# A nanobody on the loops of a peroxiredoxin

The nanobody covers a surface made mostly of loops on the thioredoxin-dependent peroxiredoxin of Symbiochloris irregularis. One side is a largely polar turn into a helix, and the other is an exposed hydrophobic loop. All structures and outcomes here are computed, with each effect taken from a comparison of predicted interfaces, and nothing is measured.

Target: MPDKINVGDSLTDLPGYSKKLPSNDGEERSLSQYNGEKSVVLFFFPRAASTGCTKEVCSFRDSYNEFQSAGAQVIGISSDSPAALSDFAKAQRAQYPFLSDANGELRKELGVQGNLLGFVPGRETFVISKEGVVLLRFNDGLHFNKHVQEALKCIQKQ

Starting nanobody: QVQLVESGGGSVQAGGSLRLSCAASGSLMKIHTSGWFRQAPGKEREGVAALLSWEYPHYYANSVKGRFTVSLDNAKNTVYLQMNSLKPEDTALYYCAANMGEAFNYMPHWHSTYWGQGTQVTVSA

This is the structural model for those sequences.
């Protein structure tokens, strides 16, 4: 088994890096499409339309211009269907795409740890350089605003 | 040491109700993620219901949706499972599980789950 994905590891050799996933807007996207173009702030959340996930999505939305100015693409991701993510993105007026990881394959490949033996999906944010290198892994199930704060701190050092 | 103490189990007829409680004792820490698992004889332990503190709606196994409700009382550090419309197939040993952390503190290490000893629920036809 390969080692756990750590800060400093490159994702470019992982199948999930190049895998196209359906999005909330009907397009398919992969993490690799931003290679050489933008850093990626990828945040895994447990479930669309929950109160905690709503707060997290809104917090990333409120800082969207700061991420753009830093050359970063924000992407939300969960196992919800593209239709559920479309409804969620519209309801929260989010300006960034959401990816549907319906089988949890990307979550598993990146080692996003769930709670209670995985019965509750994990909440984790990755910052990925435009070369595909992990700059940050931040896991916190409760403090939704810290995900945005840590991601901004990370990307602004670039 | 943190202890999770379940109560409220017992025997009921099909269609009846029970309310399980799970209190965290011996700790200054607060419940952050908690829920209930069950194990029937000869079967593997399965998740039943769970919540993250401050997050709604909660998580439920498909077999219990609409019949069971999980809730958390933060002041008492106690998780509840209200079980309505009980069926014989709900018969099992019910375990409380929780991930715990200090109040108002960031908790980067959520790798340990605390378990209770279990409380028996028996539903007769």
């Amino acid at each position: 088994m390969p080692d756990k994905i750590n800060v400093g590891d490159s994702l470019t050799d992982l199948p999930g890096y190049s895998k196209k996933l359906p999005s909330n807007d009907g397009e398919e996207r992969s993490l690799s499409q931003y290679n050489g173009e933008k850093s990626v702030v990828l945040f895994f959340f447990p479930r669309a339309a929950s109160t905690g996930c709503t707060k997290e999505v809104c917090s990333f939305r409120d800082s969207y211009n700061e991420f753009q100015s830093a050359g970063a693409q924000v992407i939300g991701i969960s196992s919800d269907s593209p239709a559920a993510l479309s409804d969620f993105a519209k309801a929260q007026r989010a300006q960034y795409p959401f990816l549907s990881d319906a089988n949890g394959e990307l979550r598993k490949e990146l080692g996003v740890q769930g709670n209670l033996l995985g019965f509750v999906p994990g909440r984790e944010t990755f910052v990925i350089s435009k070369e595909g290198v992990v700059l940050l892994r931040f896991n916190d199930g409760l403090h939704f605003n810290k995900h945005v704060q840590e991601a901004l701190k990370c990307i602004q050092k670039q | 040491q943190v202890q999770l103490v379940e109560s409220g189990g017992g025997s009921v007829q099909a269609g009846g109700s029970l309310r399980l409680s799970c209190a965290a004792s011996g700790s200054l820490m607060k419940i952050h993620t908690s829920g209930w698992f069950r194990q029937a004889p000869g079967k593997e332990r399965e998740g039943v219901a769970a919540l993250l503190s401050w997050e709604y709606p909660h998580y439920y196994a498909n077999s219990v949706k609409g019949r069971f409700t999980v809730s958390l009382d933060n002041a008492k550090n106690t998780v509840y499972l209200q079980m309505n419309s009980l069926k014989p197939e709900d018969t099992a040993l019910y375990y409380c599980a929780a991930n715990m952390g200090e109040a108002f503190n960031y908790m980067p290490h959520w790798h340990s789950t605390y378990w209770g000893q279990g409380t028996q629920v028996t539903v007769s036809a």

On the target, the polar turn runs from P46 to C53, the hydrophobic loop from N115 to P121, and a neighboring stretch from D140 to F144. Numbering is sequential along each chain and follows no antibody scheme. Mutations are always in the binder, and each step is compared with the running best.

## Around the target's hydrophobic loop

Step 1 is N99G, at the base of CDR3, where the asparagine only grazes target N115 and L116. The mutation is predicted to strengthen binding and enters the running best. The glycine makes no lasting contact, but binder E55 gains a hydrogen bond to the backbone of target G52, while T33 leaves target V120. The benefit is probably indirect, perhaps from a freer loop backbone.

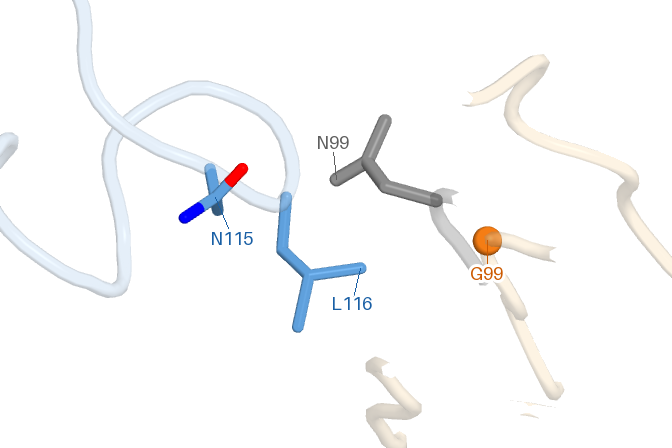
N99G near target N115 and L116, with the old side chain in gray, the new one in orange and target residues in blue. In every panel, a dashed line is a polar contact in that particular model; the description keeps to bonds found in a majority of the models.

Step 2, G35Y, replaces a CDR1 glycine that just reaches target L116. The predicted effect is negative. The tyrosine does lie against target N115 and L116, but the pose shifts, separating binder L52 from target V120 and binder W115 from target L117. The ring seems too large to fit without displacing its neighbors.

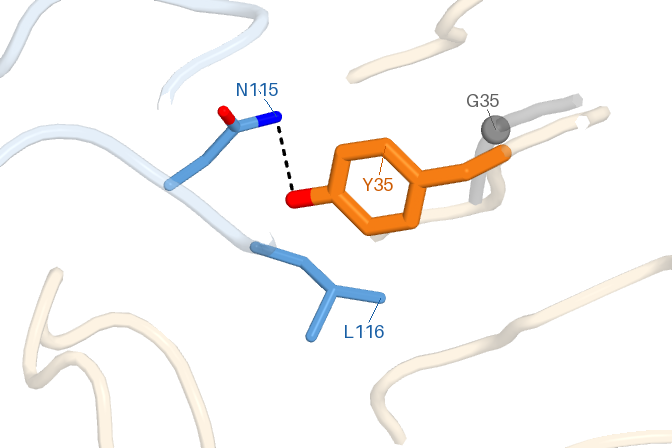
G35Y with target N115 and L116.

Step 3 combines E55M+P108L. In CDR2, E55 hydrogen-bonds to target S50 and the G52 backbone and forms a salt bridge with R123; in CDR3, P108 rests against target N139. The pair is predicted to weaken binding sharply, and the nanobody can no longer be placed reliably. Methionine cannot reproduce the carboxylate's bonds, though losing the proline may also matter.

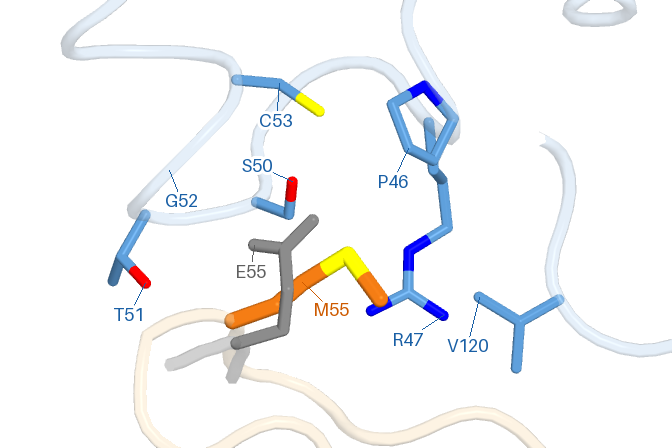
E55M with target P46, R47, S50, T51, G52, C53 and V120.

In step 4, S34I replaces a CDR1 serine that is only marginally in touch with target L116. It comes out far behind in the prediction, with no dependable binding mode. So faint a contact does not explain the loss; isoleucine may disturb the nanobody's own packing.

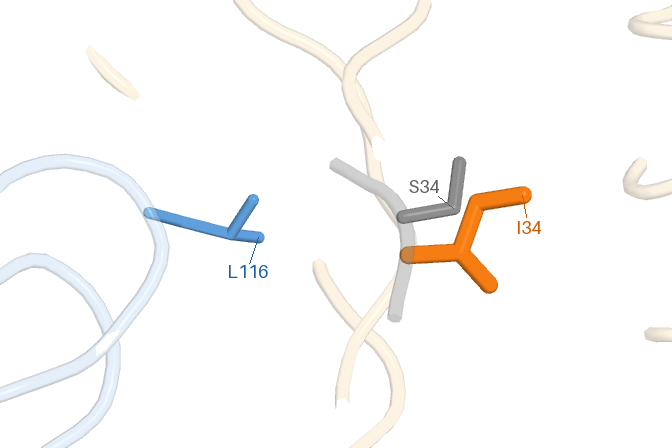
S34I beside target L116.

Step 5 is L52A, at a CDR2 leucine that leans on target V120. This is predicted to destabilize the complex severely, leaving the pose uncertain. Alanine probably leaves a gap where the leucine meets the hydrophobic loop.

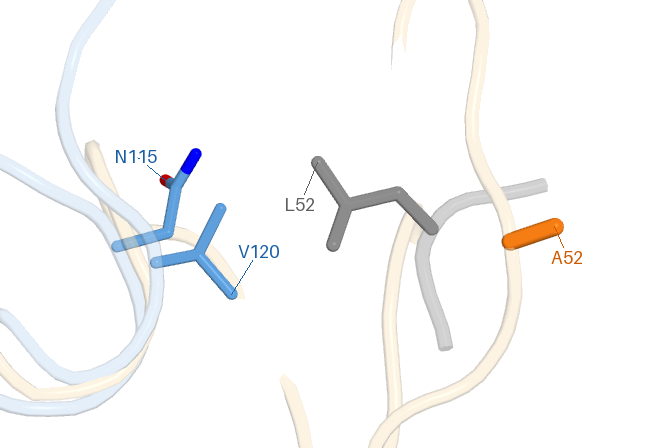
L52A laid onto the earlier pose, with target N115 and V120.

Step 6, L52F, puts a ring in place of the same leucine against target V120. The predicted effect is strongly negative, and no clear pose emerges. Since both smaller and larger hydrophobic residues fare badly, the position seems to depend on leucine's size and shape.

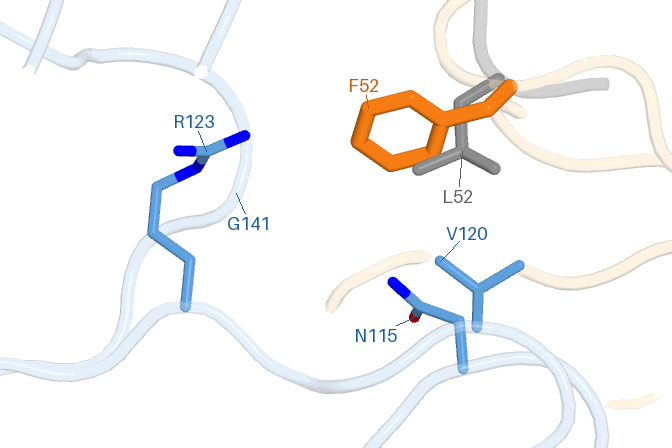
L52F laid onto the earlier pose, with target N115, V120, R123 and G141.

Step 7 is G35I, again at the glycine that skims target L116. It comes out ahead in the prediction and joins N99G in the running best. The isoleucine meets target F119, and the pose shifts so that binder L52 reaches target L116 and binder Y59 reaches F119, although binder F37 lets go of L116. A compact aliphatic side chain appears to fill a space that glycine leaves empty and tyrosine overfills.

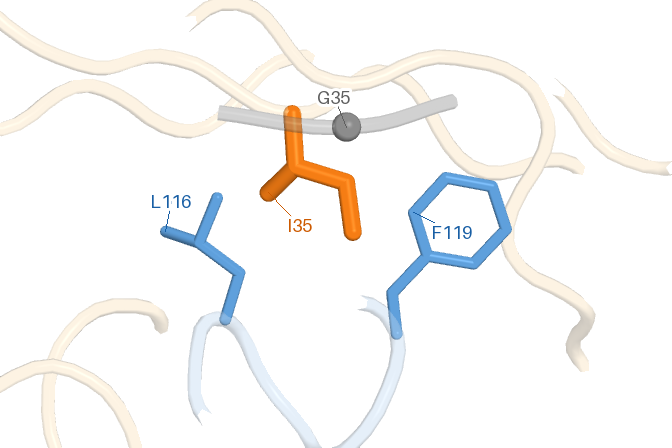
G35I with target L116 and F119.

## CDR2 and the target's polar turn

Step 8 pairs E55T+P57Q. E55 now hydrogen-bonds to target S50 and the backbone of T51 and G52, and keeps its salt bridge to R123, while the backbone of P57 bonds to target R47. Together the mutations are predicted to weaken binding greatly, and the docking becomes unreliable. Threonine is short and uncharged, and glutamine removes a backbone restraint; either could be responsible.

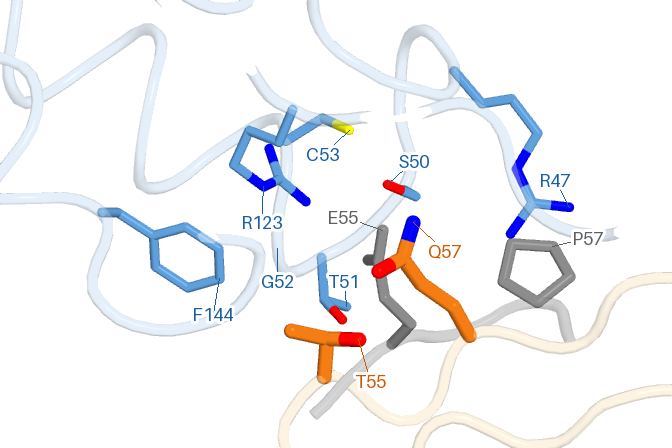
E55T+P57Q laid onto the earlier pose, with target R47, S50, T51, G52, C53, R123 and F144.

Step 9 is Y56R+Y59M. Y56 holds target T51 through main-chain hydrogen bonds, and Y59 lies across target P46, R47, F119 and V120. The variant falls far behind in the prediction, without a trustworthy pose. Losing the ring that bridges the polar turn and the hydrophobic loop is a plausible cause, but the arginine's share cannot be separated out.

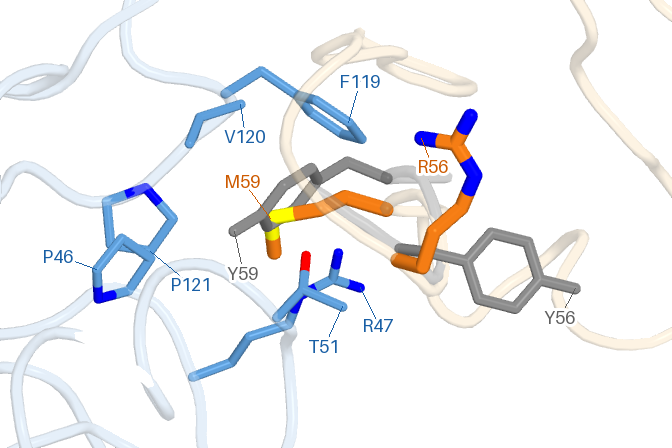
Y56R+Y59M with target P46, R47, T51, F119, V120 and P121.

Step 10, W54G+F104S, exchanges two aromatic residues. W54 covers target L142 and F144 and bonds to T51 through its backbone, while F104 in CDR3 touches target N115. The predicted effect is large and negative. G54 keeps the backbone bond but loses the hydrophobic contacts, and S104 has no persistent partner. Lost aromatic surface is the likely reason, though it cannot be assigned to one site.

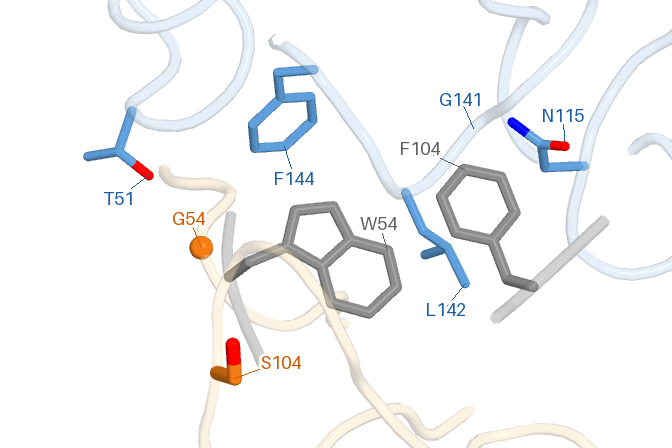
W54G+F104S with target T51, N115, G141, L142 and F144.

Step 11 is E55S alone, at the glutamate that engages target S50, T51, G52 and R123. It is predicted to destabilize the complex markedly, and the pose is again unresolved. This isolates position 55 and suggests that the glutamate's loss could suffice to explain steps 3 and 8. A carboxylate suits the backbone amides at the start of a helix, and serine, threonine and methionine all lack its combination of reach and charge.

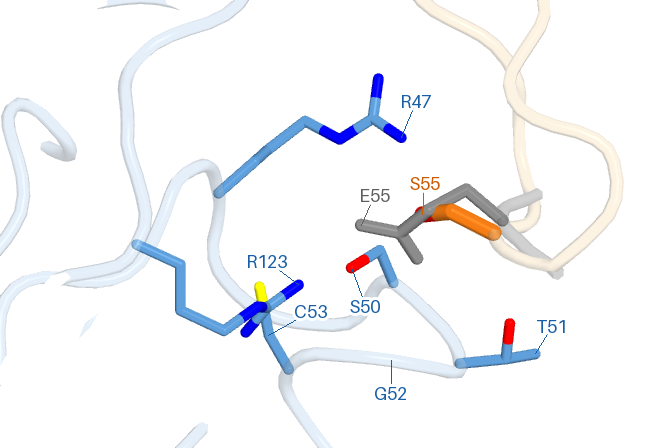
E55S with target R47, S50, T51, G52, C53 and R123.

## CDR3 and the surface around target L142

Step 12 makes N105Y+H111E. N105 touches target D140 and hydrogen-bonds to the G141 backbone, whereas H111 has no regular contact. The pair is predicted to strengthen binding greatly, and both mutations enter the running best.

Y105 spans target N115, L116, G141 and L142 and makes a main-chain hydrogen bond with L116. Binder T33 gains target L116, E102 gains L142, and Y106 bonds to the G141 backbone. Meanwhile, binder L52 eases off target L116, Y59 leaves F119, and E55 loses its salt bridge, so that bridge appears dispensable here. With E111 still off the target, the tyrosine is the likelier source of the gain, although neither mutation is made alone.

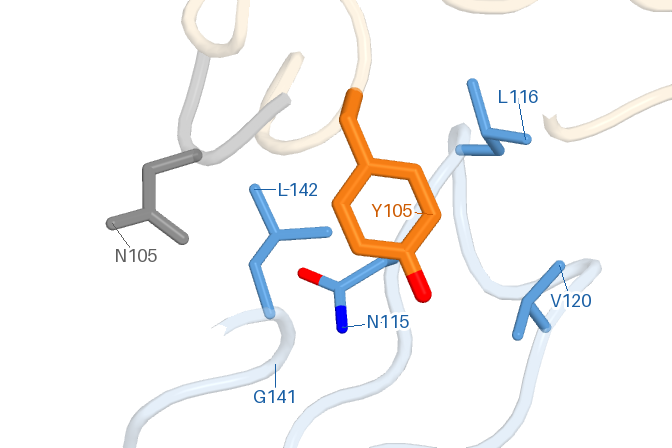
N105Y with the old binder laid onto the new pose, beside target N115, L116, V120, G141 and L142.

Step 13, Y56G+Y105G, replaces the tyrosine whose backbone holds target T51 and the one spanning target L116 and L142. It comes out far behind in the prediction, with no credible placement. Losing the Y105 ring could account for this, but glycine at 56 may also loosen CDR2.

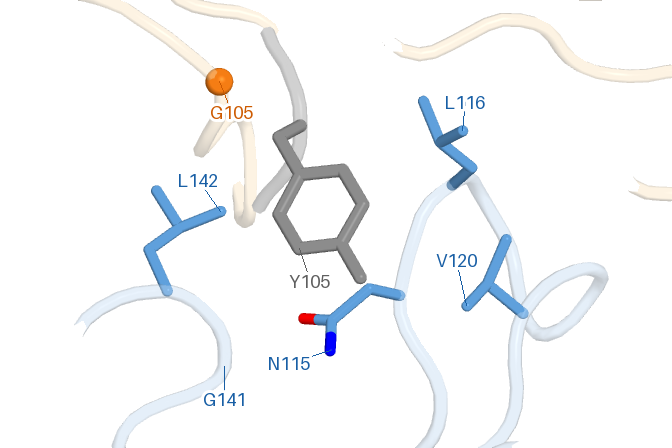
Y105G laid onto the earlier pose, with target N115, L116, V120, G141 and L142.

Step 14 is Y56T+Y106N. Y56 has its main-chain bonds to target T51, and Y106 lies against target N115, G141 and L142, hydrogen-bonding to the backbone of the latter two. Predicted binding is essentially unchanged, so the running best stays. T56 preserves the bonds to T51, which suggests that they need no aromatic ring. N106 keeps target G141 and L142 and adds a hydrogen bond to D140. Nearby, binder Y105 trades its bond to target L116 for one to N115, and the gains and losses seem to balance.

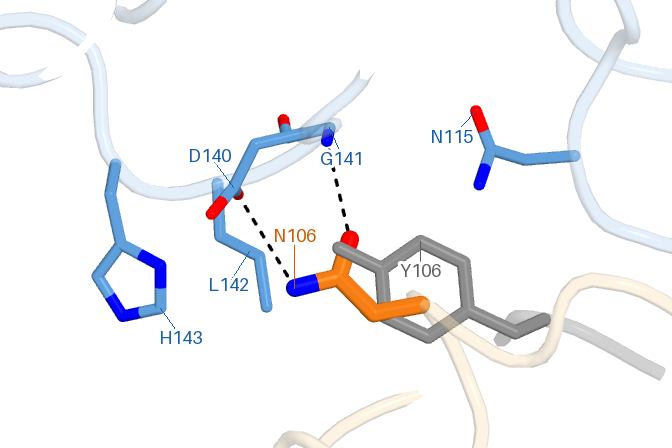
Y106N with target N115, D140, G141, L142 and H143.

Step 15, Y106Q, changes only that tyrosine over target N115, G141 and L142. The predicted effect is about neutral, and the mutation is not carried forward. Glutamine retains just the L142 contact, while binder Y105 reaches target V120 and binder W115 replaces M107 against target L117. Despite its contacts, the ring at 106 looks replaceable.

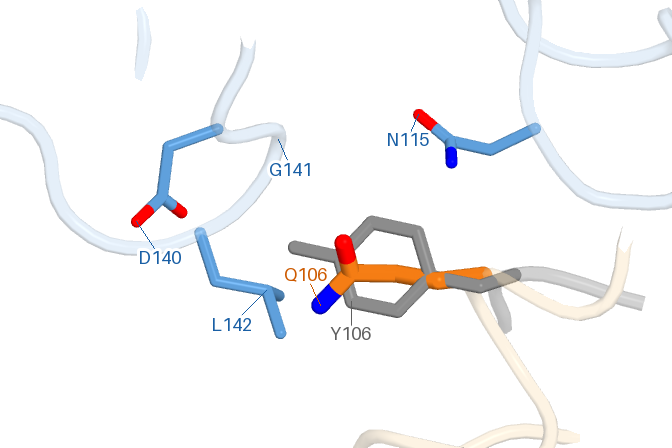
Y106Q with target N115, D140, G141 and L142.

Step 16 combines W54G+Y105G, at the rings that cover target L142 and F144 and that link target L116 to L142, respectively. The pair is predicted to destabilize the complex badly, and no pose is convincing. Uncovering L142 at both sites is a likely cause, but the individual costs remain unknown.

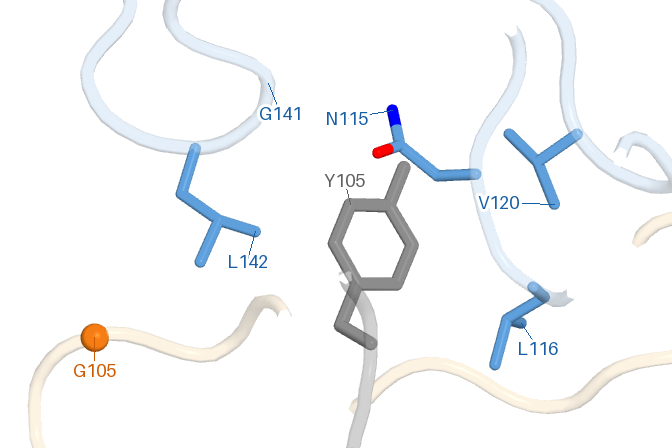
Y105G laid onto the earlier pose, with target N115, L116, V120, G141 and L142.

Step 17 is Y105R alone, replacing the ring that lies on target N115, L116, G141 and L142. It is predicted to weaken binding substantially. Arginine keeps only L142, and the main-chain bond to L116 disappears. Binder W54 gains target G141 and L52 regains L116, but E55 loses its bonds to target T51 and E102 leaves L142. A flexible, charged chain seems a poor substitute for a flat ring on this largely nonpolar patch, which supports a leading role for the tyrosine in step 12.

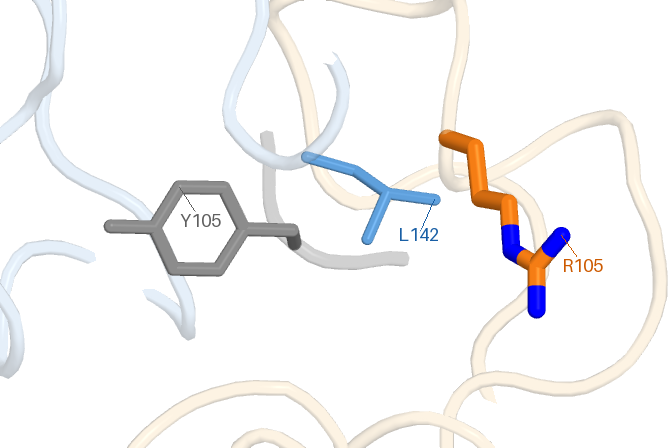
Y105R with the old binder laid onto the new pose, beside target L142.

## CDR2 beside target L116 and V120

Step 18 is L52K, at a leucine that now only brushes target L116 and V120. The predicted effect is strongly negative. Lysine lies against L116 but brings its positive charge close to target R123. Binder Y59 regains target F119, while I35 loses L116 and E55 loses its bonds to T51. Repulsion probably adds to the problem of fit suggested by alanine and phenylalanine.

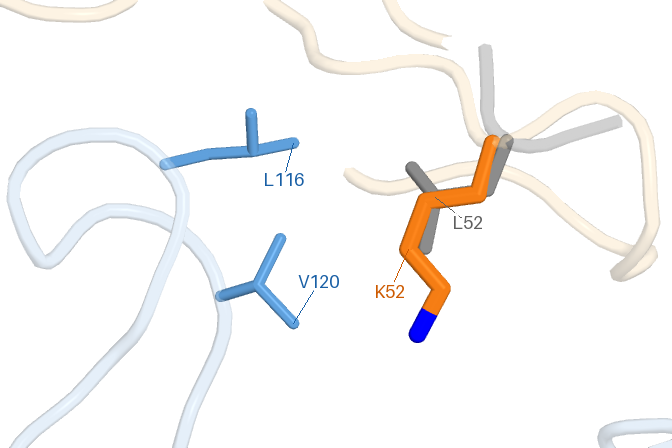
L52K with target L116 and V120.

## The complex as a whole

The best design carries G35I+N99G+N105Y+H111E. It comes out far ahead of the starting nanobody in the prediction, and its interface is modelled with confidence.

Final nanobody: QVQLVESGGGSVQAGGSLRLSCAASGSLMKIHTSIWFRQAPGKEREGVAALLSWEYPHYYANSVKGRFTVSLDNAKNTVYLQMNSLKPEDTALYYCAAGMGEAFYYMPHWESTYWGQGTQVTVSA

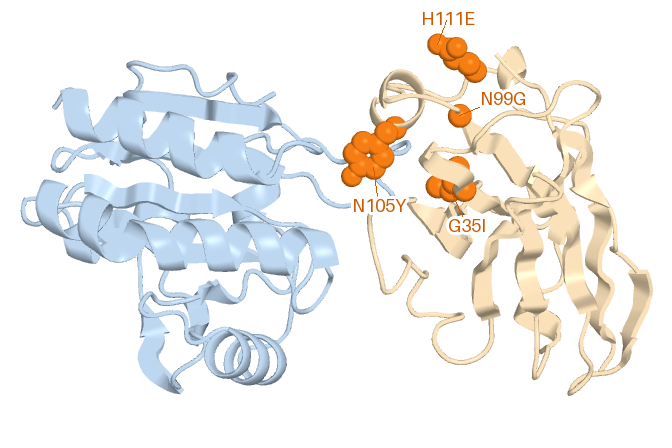
The whole final complex, with the target in pale blue, the binder in pale orange and side chains that differ from the start as orange spheres.

## What this target wants from a binder

At the target's polar turn, the predictions favor glutamate at binder position 55, hydrogen-bonded to target S50, T51 and G52. Main-chain bonds from binder residues 54 and 56 to target T51, and from 57 and 58 to R47, complete that anchor.

Along the hydrophobic loop, they favor well-fitted aliphatic residues: isoleucine at binder position 35 against target L116 and F119, and leucine at 52. Tyrosine at binder position 105 links target L116 to L142. Binder W54 and Y59 look worth keeping, although each is changed only alongside another residue. Glycine is preferred to asparagine at 99, while 106 tolerates polar amides and 56 accepts threonine, at least together with N106.

The predictions argue against removing the carboxylate at binder position 55, putting tyrosine at 35 or isoleucine at 34, and giving up the ring at 105. They also disfavor shrinking or enlarging the leucine at 52, or placing a positive charge there beside target R123.